# Fitting a nanobody to a bacterial anti-sigma factor antagonist

This site on a bacterial anti-sigma factor antagonist poses a mixed chemical problem. Its helices present oily methionine and leucine side chains among hydroxyl groups and charges, with a tyrosine on a neighbouring loop. A binder has to cover nonpolar surface without stranding polar groups away from water.

Target sequence: MEINKAISNQNVIITLKGRLDTMTAPQLDDEAKSIDFDEVETVTLNLKDLEYISSSGLRVILALYKNLKSKGGNLKIVNVSNTIMELFSMTGMADYLDIKQG

Starting nanobody: EVQLVESGGGLVQPGGSLTLSCAASGFTSNDVAMAWYRQAPGKKRELVAGIFNEEYISYMDSVKGRFTISRDNAKNSVYLQMNSLRAEDTAVYYCAAITLHPKIKLYWGQGTLVTVSS

Computed backbone of the complex, before any changes:
């Protein structure tokens, strides 16, 4: 999995390419932990090129949301496919995540 | 091949109860989100309740407190206990599943009719 992180002012854009699974979820978790949540208002997760996500991948995204929320920040998720949007709906994550299909 | 078979639909009076069952087969992995959808005549299909592991359970607002989704992993089955049924709950109810392995894919059952009428 490729992770690209772009930082501008108080915004971080994380772009995921390939598979977010049990083998690769720690990589995203490590990138998320390197973010200074005291200085960051918004993290945007771009899923345009994501091919696969496992339950472990979902847990990392939820952990990122909880960490941002606890510090007054926001998580946005963009470029979500129709099927991944349905997965977020079925899991109840769409109720509190800021998700834009793209 | 993944197959989803619903059962338990029927005619029930307002205030009554029904239990819908969905038997699933053909899964290659335990990482599967499952859900119940419904479609009333002339309306779009809507998500009623979803379940993924014990951590992720969701309900639409109008059924909270009346419906309970549950899953039996040993039998590959998902259930919808529907209590305090109302006329607006009349619809064809569909079981759905999203498999995550080898690819993310959405599967549908054939539907079971629930009619709530005096």

All structures and outcomes here are computed predictions, and none has been checked by experiment. Numbering runs sequentially along each chain, without an antibody numbering scheme. Target residues are always marked as such; all others belong to the nanobody, whose binding loops are CDR1, CDR2 and CDR3. Each variant is built on, and compared with, the template: the best design so far.

## Variant 1

Problem: V32 in CDR1 makes no lasting contact, while I104 in CDR3 rests on target T83 and I84. Is V32T/I104L predicted to lose grip?

Solution: No, its predicted grip tightens, and it becomes the template. L104 keeps those contacts and adds target Y52. Leucine's different branching may improve its reach, though the two mutations are not separated.

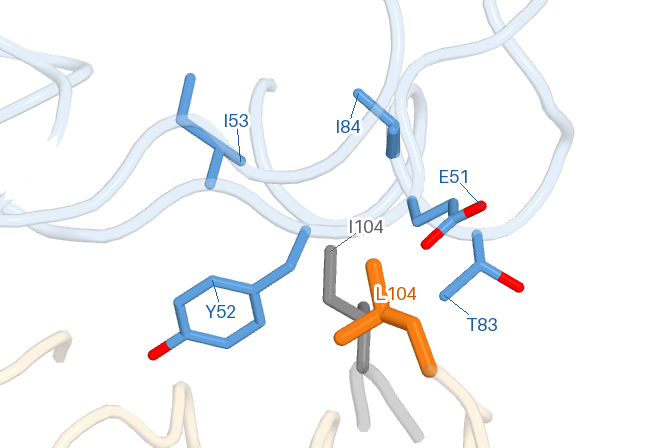
I104L near target Y52, T83 and I84, with the old side chain gray, the new one orange and target residues blue. Throughout, dashed lines are the polar contacts of just the one model drawn; the discussion ignores those that don't recur across predictions.

## Variant 2

Problem: In CDR2, F52 and Y56 both cover target S55, L58 and T91. In CDR3, I98 lies against target T83, E86, L87 and M90, and K105 grazes target T83. Is F52D/Y56L/I98L/K105T modelled as stronger or weaker?

Solution: Far weaker, with no reliable placement predicted. Removing both rings and bringing a charge to nonpolar surface is a plausible cause.

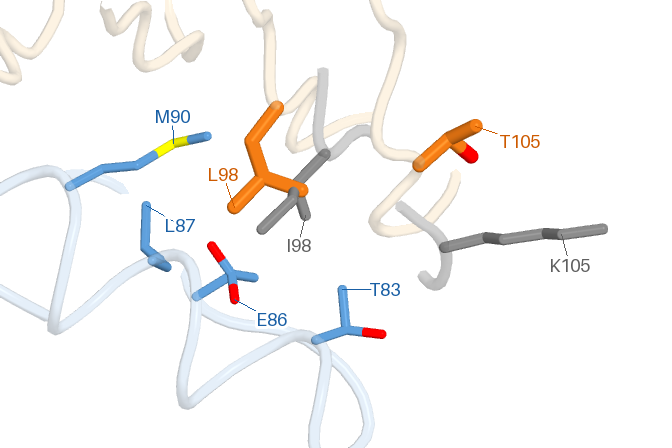
I98L and K105T with target T83, E86, L87 and M90.

## Variant 3

Problem: T32V/F52L/I98L/K105S restores the noncontacting valine, replaces the ring beside target L58, and alters CDR3 near target T83. Is predicted complex formation favoured or disfavoured?

Solution: Disfavoured. L52 retains only target T91, L98 loses target T83, and Y56 leaves target S55 and L58. Thinner CDR2 packing in this combination may be responsible.

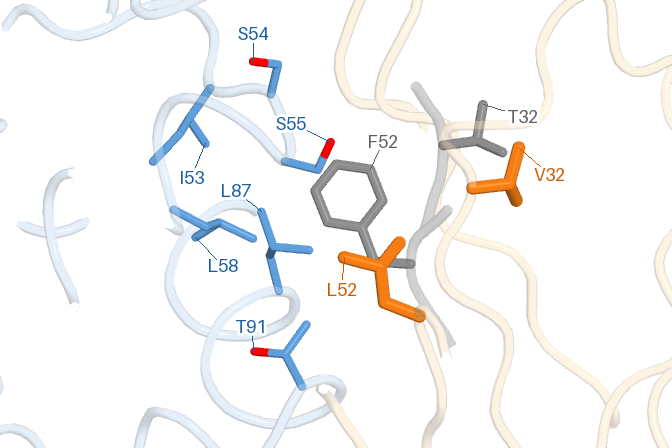
F52L and T32V with target S55, L58, L87 and T91.

## Variant 4

Problem: S58 in CDR2 hydrogen-bonds to the backbone of target M90, a residue I98 also touches. L100 in CDR3 brushes target R19. Is S58G/I98L/L100W an upgrade?

Solution: No, a predicted downgrade. W100 meets target Y52 and bonds to the backbone of target I53, but G58 lacks serine's bond and L98 loses target T83 and E86. The losses apparently outweigh the gains.

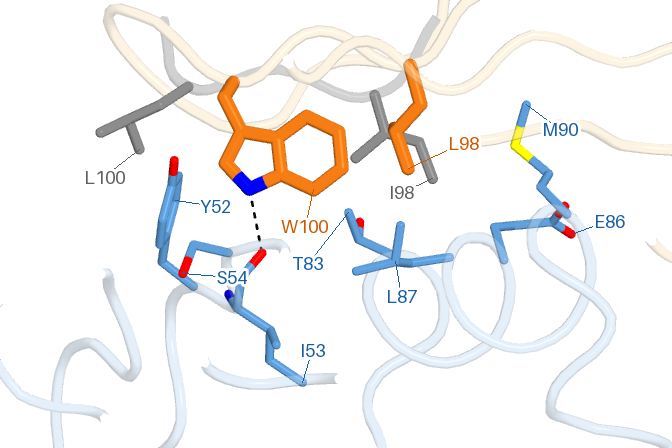
I98L and L100W with target Y52, I53, L87 and M90.

## Variant 5

Problem: A33 in CDR1 skims target L87 and M90, which I98 covers, and N53 in CDR2 hydrogen-bonds to target S55. Would A33F/N53V/I98V lose grip?

Solution: Yes, its predicted grip loosens greatly, and no dependable complex emerges. Phenylalanine may not fit in alanine's space, although the other mutations could contribute.

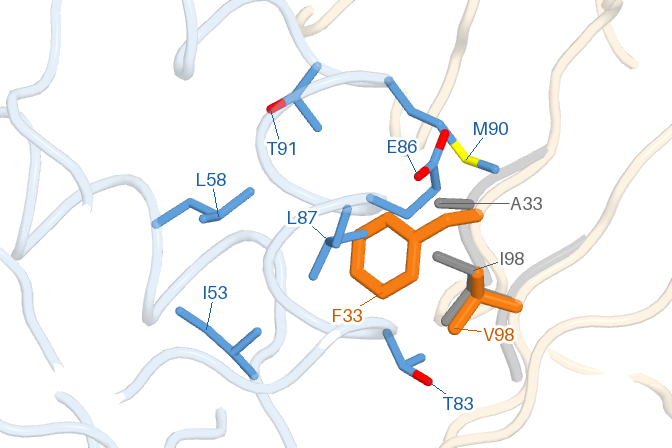
I98V and A33F laid onto the template's pose, near target L87, M90 and T91.

## Variant 6

Problem: Target M90 touches A35 and I98 and, faintly, M34 in CDR1. L100 lies near target R19. Is M34N/A35F/I98N/L100S a stronger binder or a weaker one?

Solution: A much weaker one in the prediction, and its position is uncertain. F35 may crowd the methionine while N98 removes its oily cover.

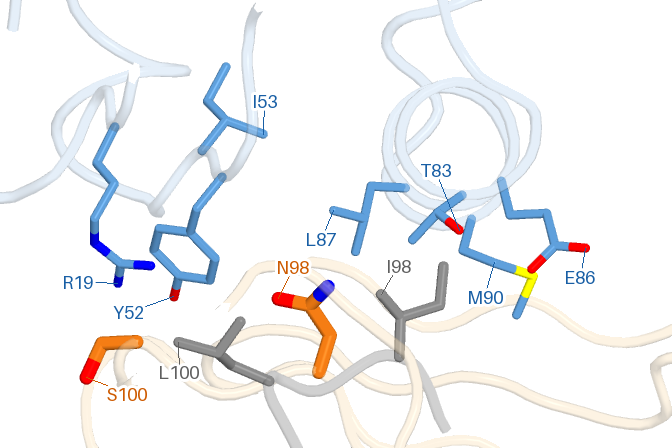
I98N and L100S with target R19, Y52, L87 and M90.

## Variant 7

Problem: G50 in CDR2 sits at the edge of target M90, S58 bonds to that residue's backbone, and K105 grazes target T83. Does G50M/S58N/K105Y favour complex formation?

Solution: Formation is predicted to be strongly disfavoured. No trustworthy arrangement is available to inspect, but M50 could occupy space that target M90 needs.

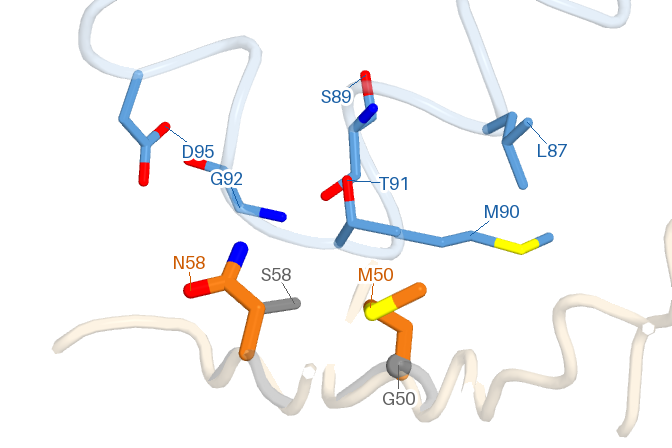
S58N and G50M laid onto the template's pose, near target S89, M90 and T91.

## Variant 8

Problem: I98 spans target T83, E86, L87 and M90, while L100 only just reaches target R19. Is I98L/L100W an upgrade?

Solution: No, a large predicted downgrade. The nanobody shifts: W100 settles on target S54, S55 and L87, while A35 loses target M90 and framework Y37 loses target E86. Tryptophan may pull the binder out of register here. Variant 4 differs only by S58G, so glycine appears to soften the damage.

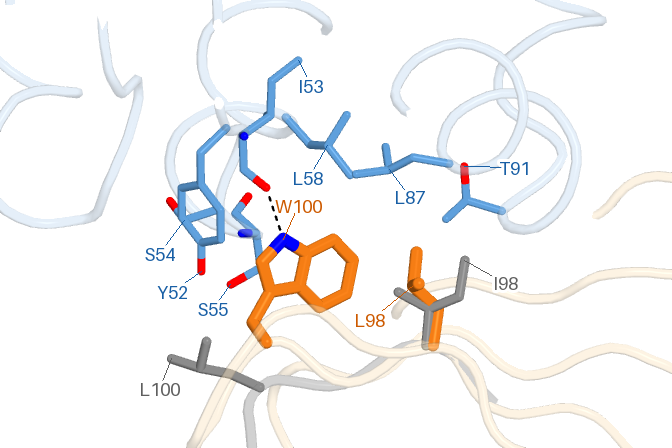
L100W and I98L near target S54, S55 and L87, with the old binder laid onto the new pose.

## Variant 9

Problem: S58 and I98 both engage target M90, whereas T99 in CDR3 has no steady partner. Would S58G/I98L/T99V lose grip?

Solution: No, its modelled grip tightens, making it the template. L98 keeps all of isoleucine's partners, G58 lightly touches target M90 through G92, and V99 stays out of contact. The contacts do not explain the gain.

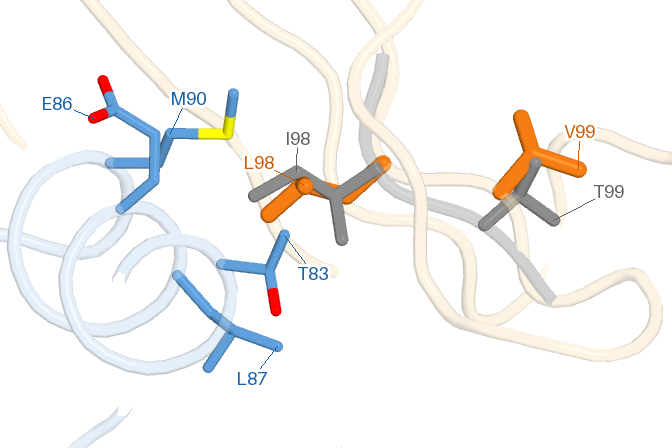
I98L and T99V with target T83, E86, L87 and M90.

## Variant 10

Problem: D31 in CDR1 hydrogen-bonds to target Y52 and S55, and E55 in CDR2 forms a salt bridge with target R59. L104 covers target Y52 and T83, with K105 grazing the latter. Is D31L/E55Q/L104F/K105S stronger or weaker?

Solution: Far weaker, as computed. L31, Q55 and S105 make no lasting contact, and F104 keeps only target T83. Losing polar links and packing together probably accounts for it.

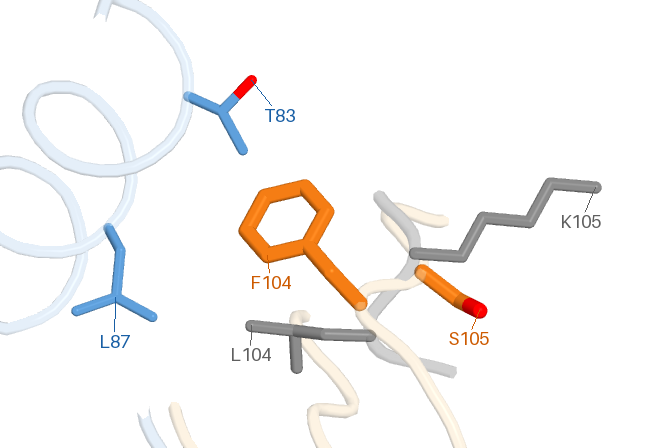
L104F and K105S near target T83 and L87, with the old binder laid onto the new pose.

## Variant 11

Problem: G58 skims target M90 through G92, and L98 lies along target T83, E86, L87 and M90. Is complex formation favoured by G58Q/L98F?

Solution: It is heavily disfavoured in the prediction. Q58 meets target T91 and G92, and F98 keeps leucine's partners, but framework L47 loses target S89. These small changes explain little; added bulk may strain the fit.

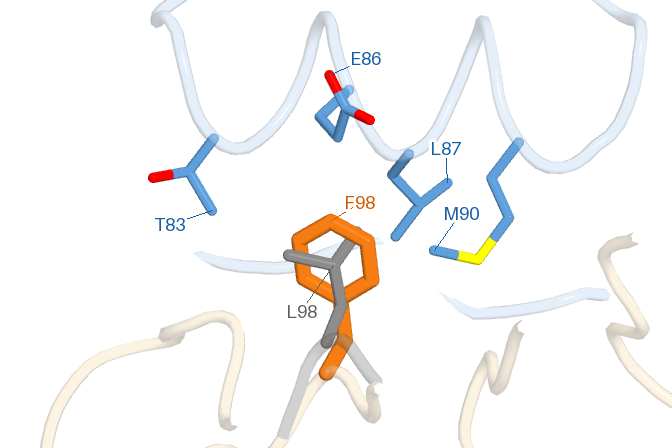
L98F with target T83, E86, L87 and M90.

## Variant 12

Problem: A33 and CDR2's I57 brush target M90, and E55 pairs with target R59. Y56 bonds to that arginine's backbone and covers target S55, L58, L62 and T91. Is A33V/E55K/Y56T/I57L an upgrade?

Solution: No, a severe predicted downgrade, without a credible docked structure. Lysine may repel target R59, and threonine probably cannot match tyrosine's reach.

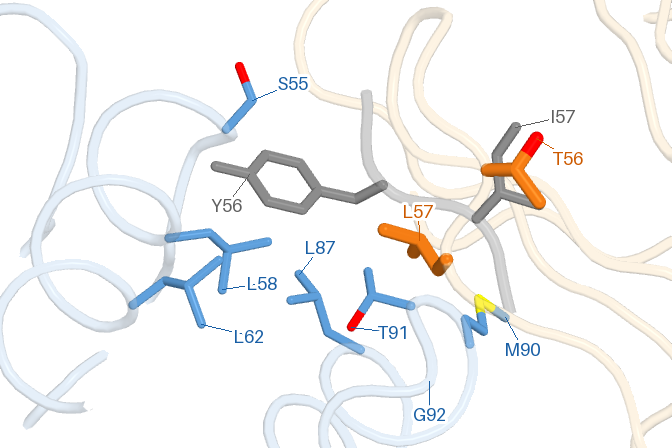
Y56T and I57L laid onto the template's pose, near target S55, L58, L62 and T91.

## Variant 13

Problem: A33 makes slight contact with target M90, as does CDR3's P102 with target R19. Would A33M/P102E lose grip?

Solution: Yes, its expected grip loosens sharply. M33 presses against target L87, M90 and T91, while E102 finds no partner. Added contact need not mean a better fit: crowding, or losing proline's loop rigidity, could be the cost.

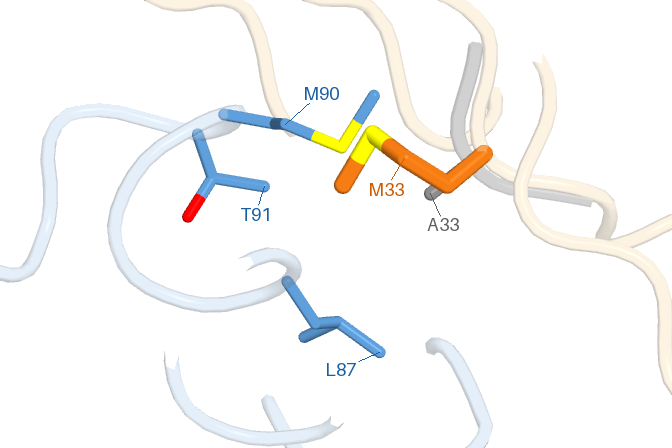
A33M with target L87, M90 and T91.

## Variant 14

Problem: D31 bonds to target Y52 and S55, E55 pairs with target R59, and L100 now rests on target R19 and Y52. Is D31S/E55Y/L100Y stronger or weaker?

Solution: Neither; predicted binding is about equal, and the template stays. The salt bridge disappears, along with bonds from positions 31 and 53 to target S55. Y100 adds packing and a hydrogen bond with target E51, which may compensate.

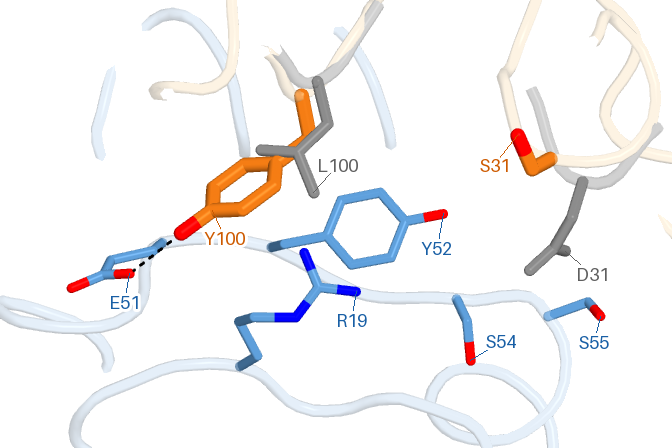
L100Y and D31S with target R19, E51, Y52 and S55.

## Variant 15

Problem: F52 and Y56 share target S55, L58 and T91, while V99 has no regular contact. Is complex formation favoured or disfavoured by F52L/Y56L/V99I?

Solution: Strongly disfavoured, by prediction. L52 keeps target S55 and T91. L56 touches target L58, T91 and M93 but lacks the backbone bond to target R59. Giving up both rings may leave this patch poorly filled.

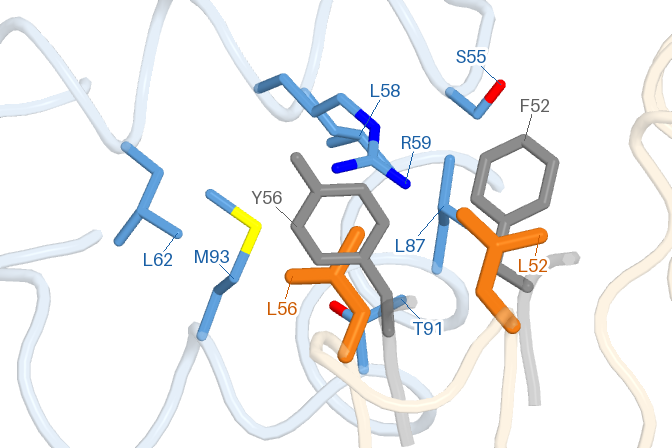
F52L and Y56L with target S55, L58, R59 and T91.

## Variant 16

Problem: F52 covers target S54, S55, L58, L87 and T91, and L100 rests on target R19 and Y52. P102 and K105 graze target R19 and T83, respectively. Is F52L/L100W/P102R/K105S an upgrade?

Solution: Yes, a predicted upgrade, and the new template. W100 spreads over target R19, E51 and Y52. L52 holds only target S55 and T91, but Y56 gains target M93. R102 and S105 lack steady partners. The broad indole may suit the target loop, though no mutation is isolated. F52L and L100W also occur in poorer variants, so context seems to matter.

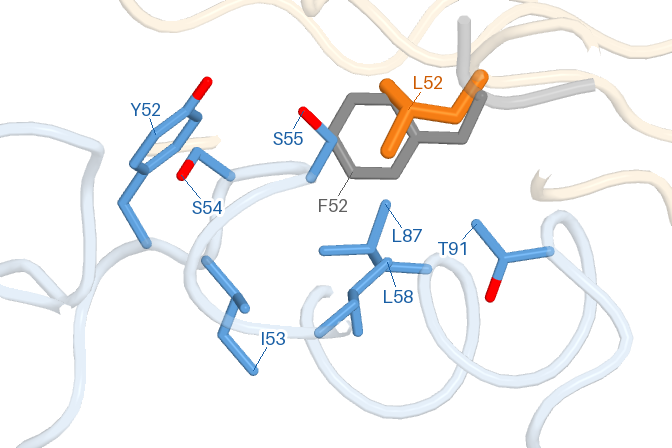
F52L with target S54, S55, L58, L87 and T91.

## Variant 17

Problem: T32 has no stable contact, L52 meets target S55 and T91, L98 covers target E86, L87 and M90, and W100 lies across target R19, E51 and Y52. Would T32V/L52F/L98A/W100L lose grip?

Solution: Yes, its computed grip loosens greatly. A98 reaches only target M90, and L100 moves to target S54, S55 and L87. F52 gains contacts, but Y56 and G58 lose their bonds to the target backbone. Alanine is probably too short to keep CDR3 seated.

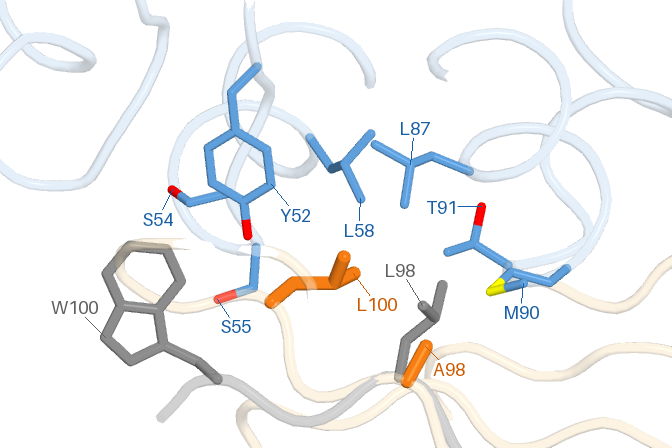
W100L and L98A near target Y52, S55, L87 and M90, with the old binder laid onto the new pose.

## Variant 18

Problem: S29 in CDR1 has no steady partner. L52 and Y56 share target S55 and T91, and Y56 also engages target L58, R59 and M93. Is S29I/L52D/Y56L stronger or weaker?

Solution: Much weaker, as modelled. I29 stays unengaged, D52 and L56 retain only target T91, and D31 loses its bonds to target S55. As in variant 2, a charge and a missing tyrosine seem ill suited to this patch.

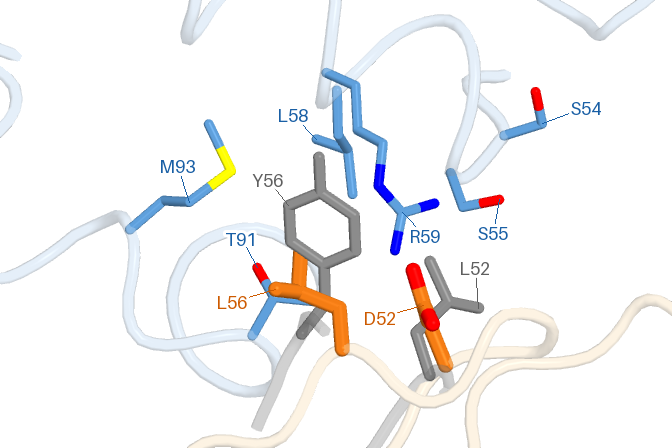
Y56L and L52D with target S55, L58, R59, T91 and M93.

## What this target wants

The best design is variant 16, predicted to bind far better than the start. It carries V32T/F52L/S58G/I98L/T99V/L100W/P102R/I104L/K105S.

Final nanobody: EVQLVESGGGLVQPGGSLTLSCAASGFTSNDTAMAWYRQAPGKKRELVAGILNEEYIGYMDSVKGRFTISRDNAKNSVYLQMNSLRAEDTAVYYCAALVWHRKLSLYWGQGTLVTVSS

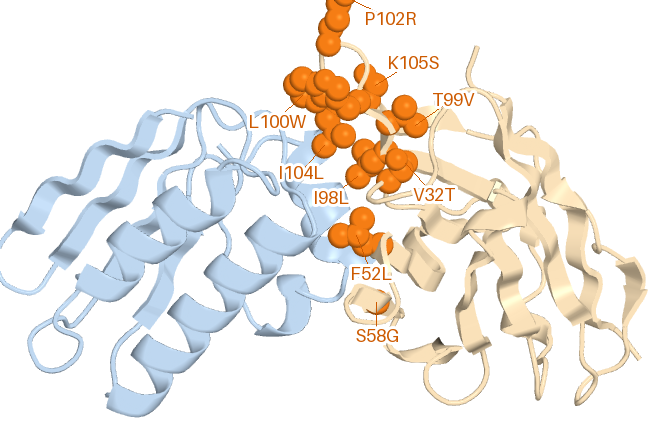
The final complex, with the target pale blue, the binder pale orange and side chains that differ from the start as orange spheres.

The predictions favour a snug nonpolar seat for target M90, built from A35, Y37, L47 and a medium aliphatic residue such as L98, with glycine at 58 bonding backbone to backbone. Beside it they favour tyrosine at 56, which combines packing with a hydrogen bond, and a hydrophobic residue at 52. Leucine at 104 and, in a suitable background, an aromatic residue at 100 cover target Y52.

Polar links complete the interface: D31 to target S55, Y37 to target E86, E55 to target R59, and framework K64 to target D95. Those from the side chains at 31 and 55 appear exchangeable for contacts elsewhere.

The predictions disfavour variants with added bulk at 33, 35 or 50, aspartate at 52, a replacement for Y56, or a small, polar or aromatic residue at 98. Because these mutations come in groups, each warning is an inference about the position.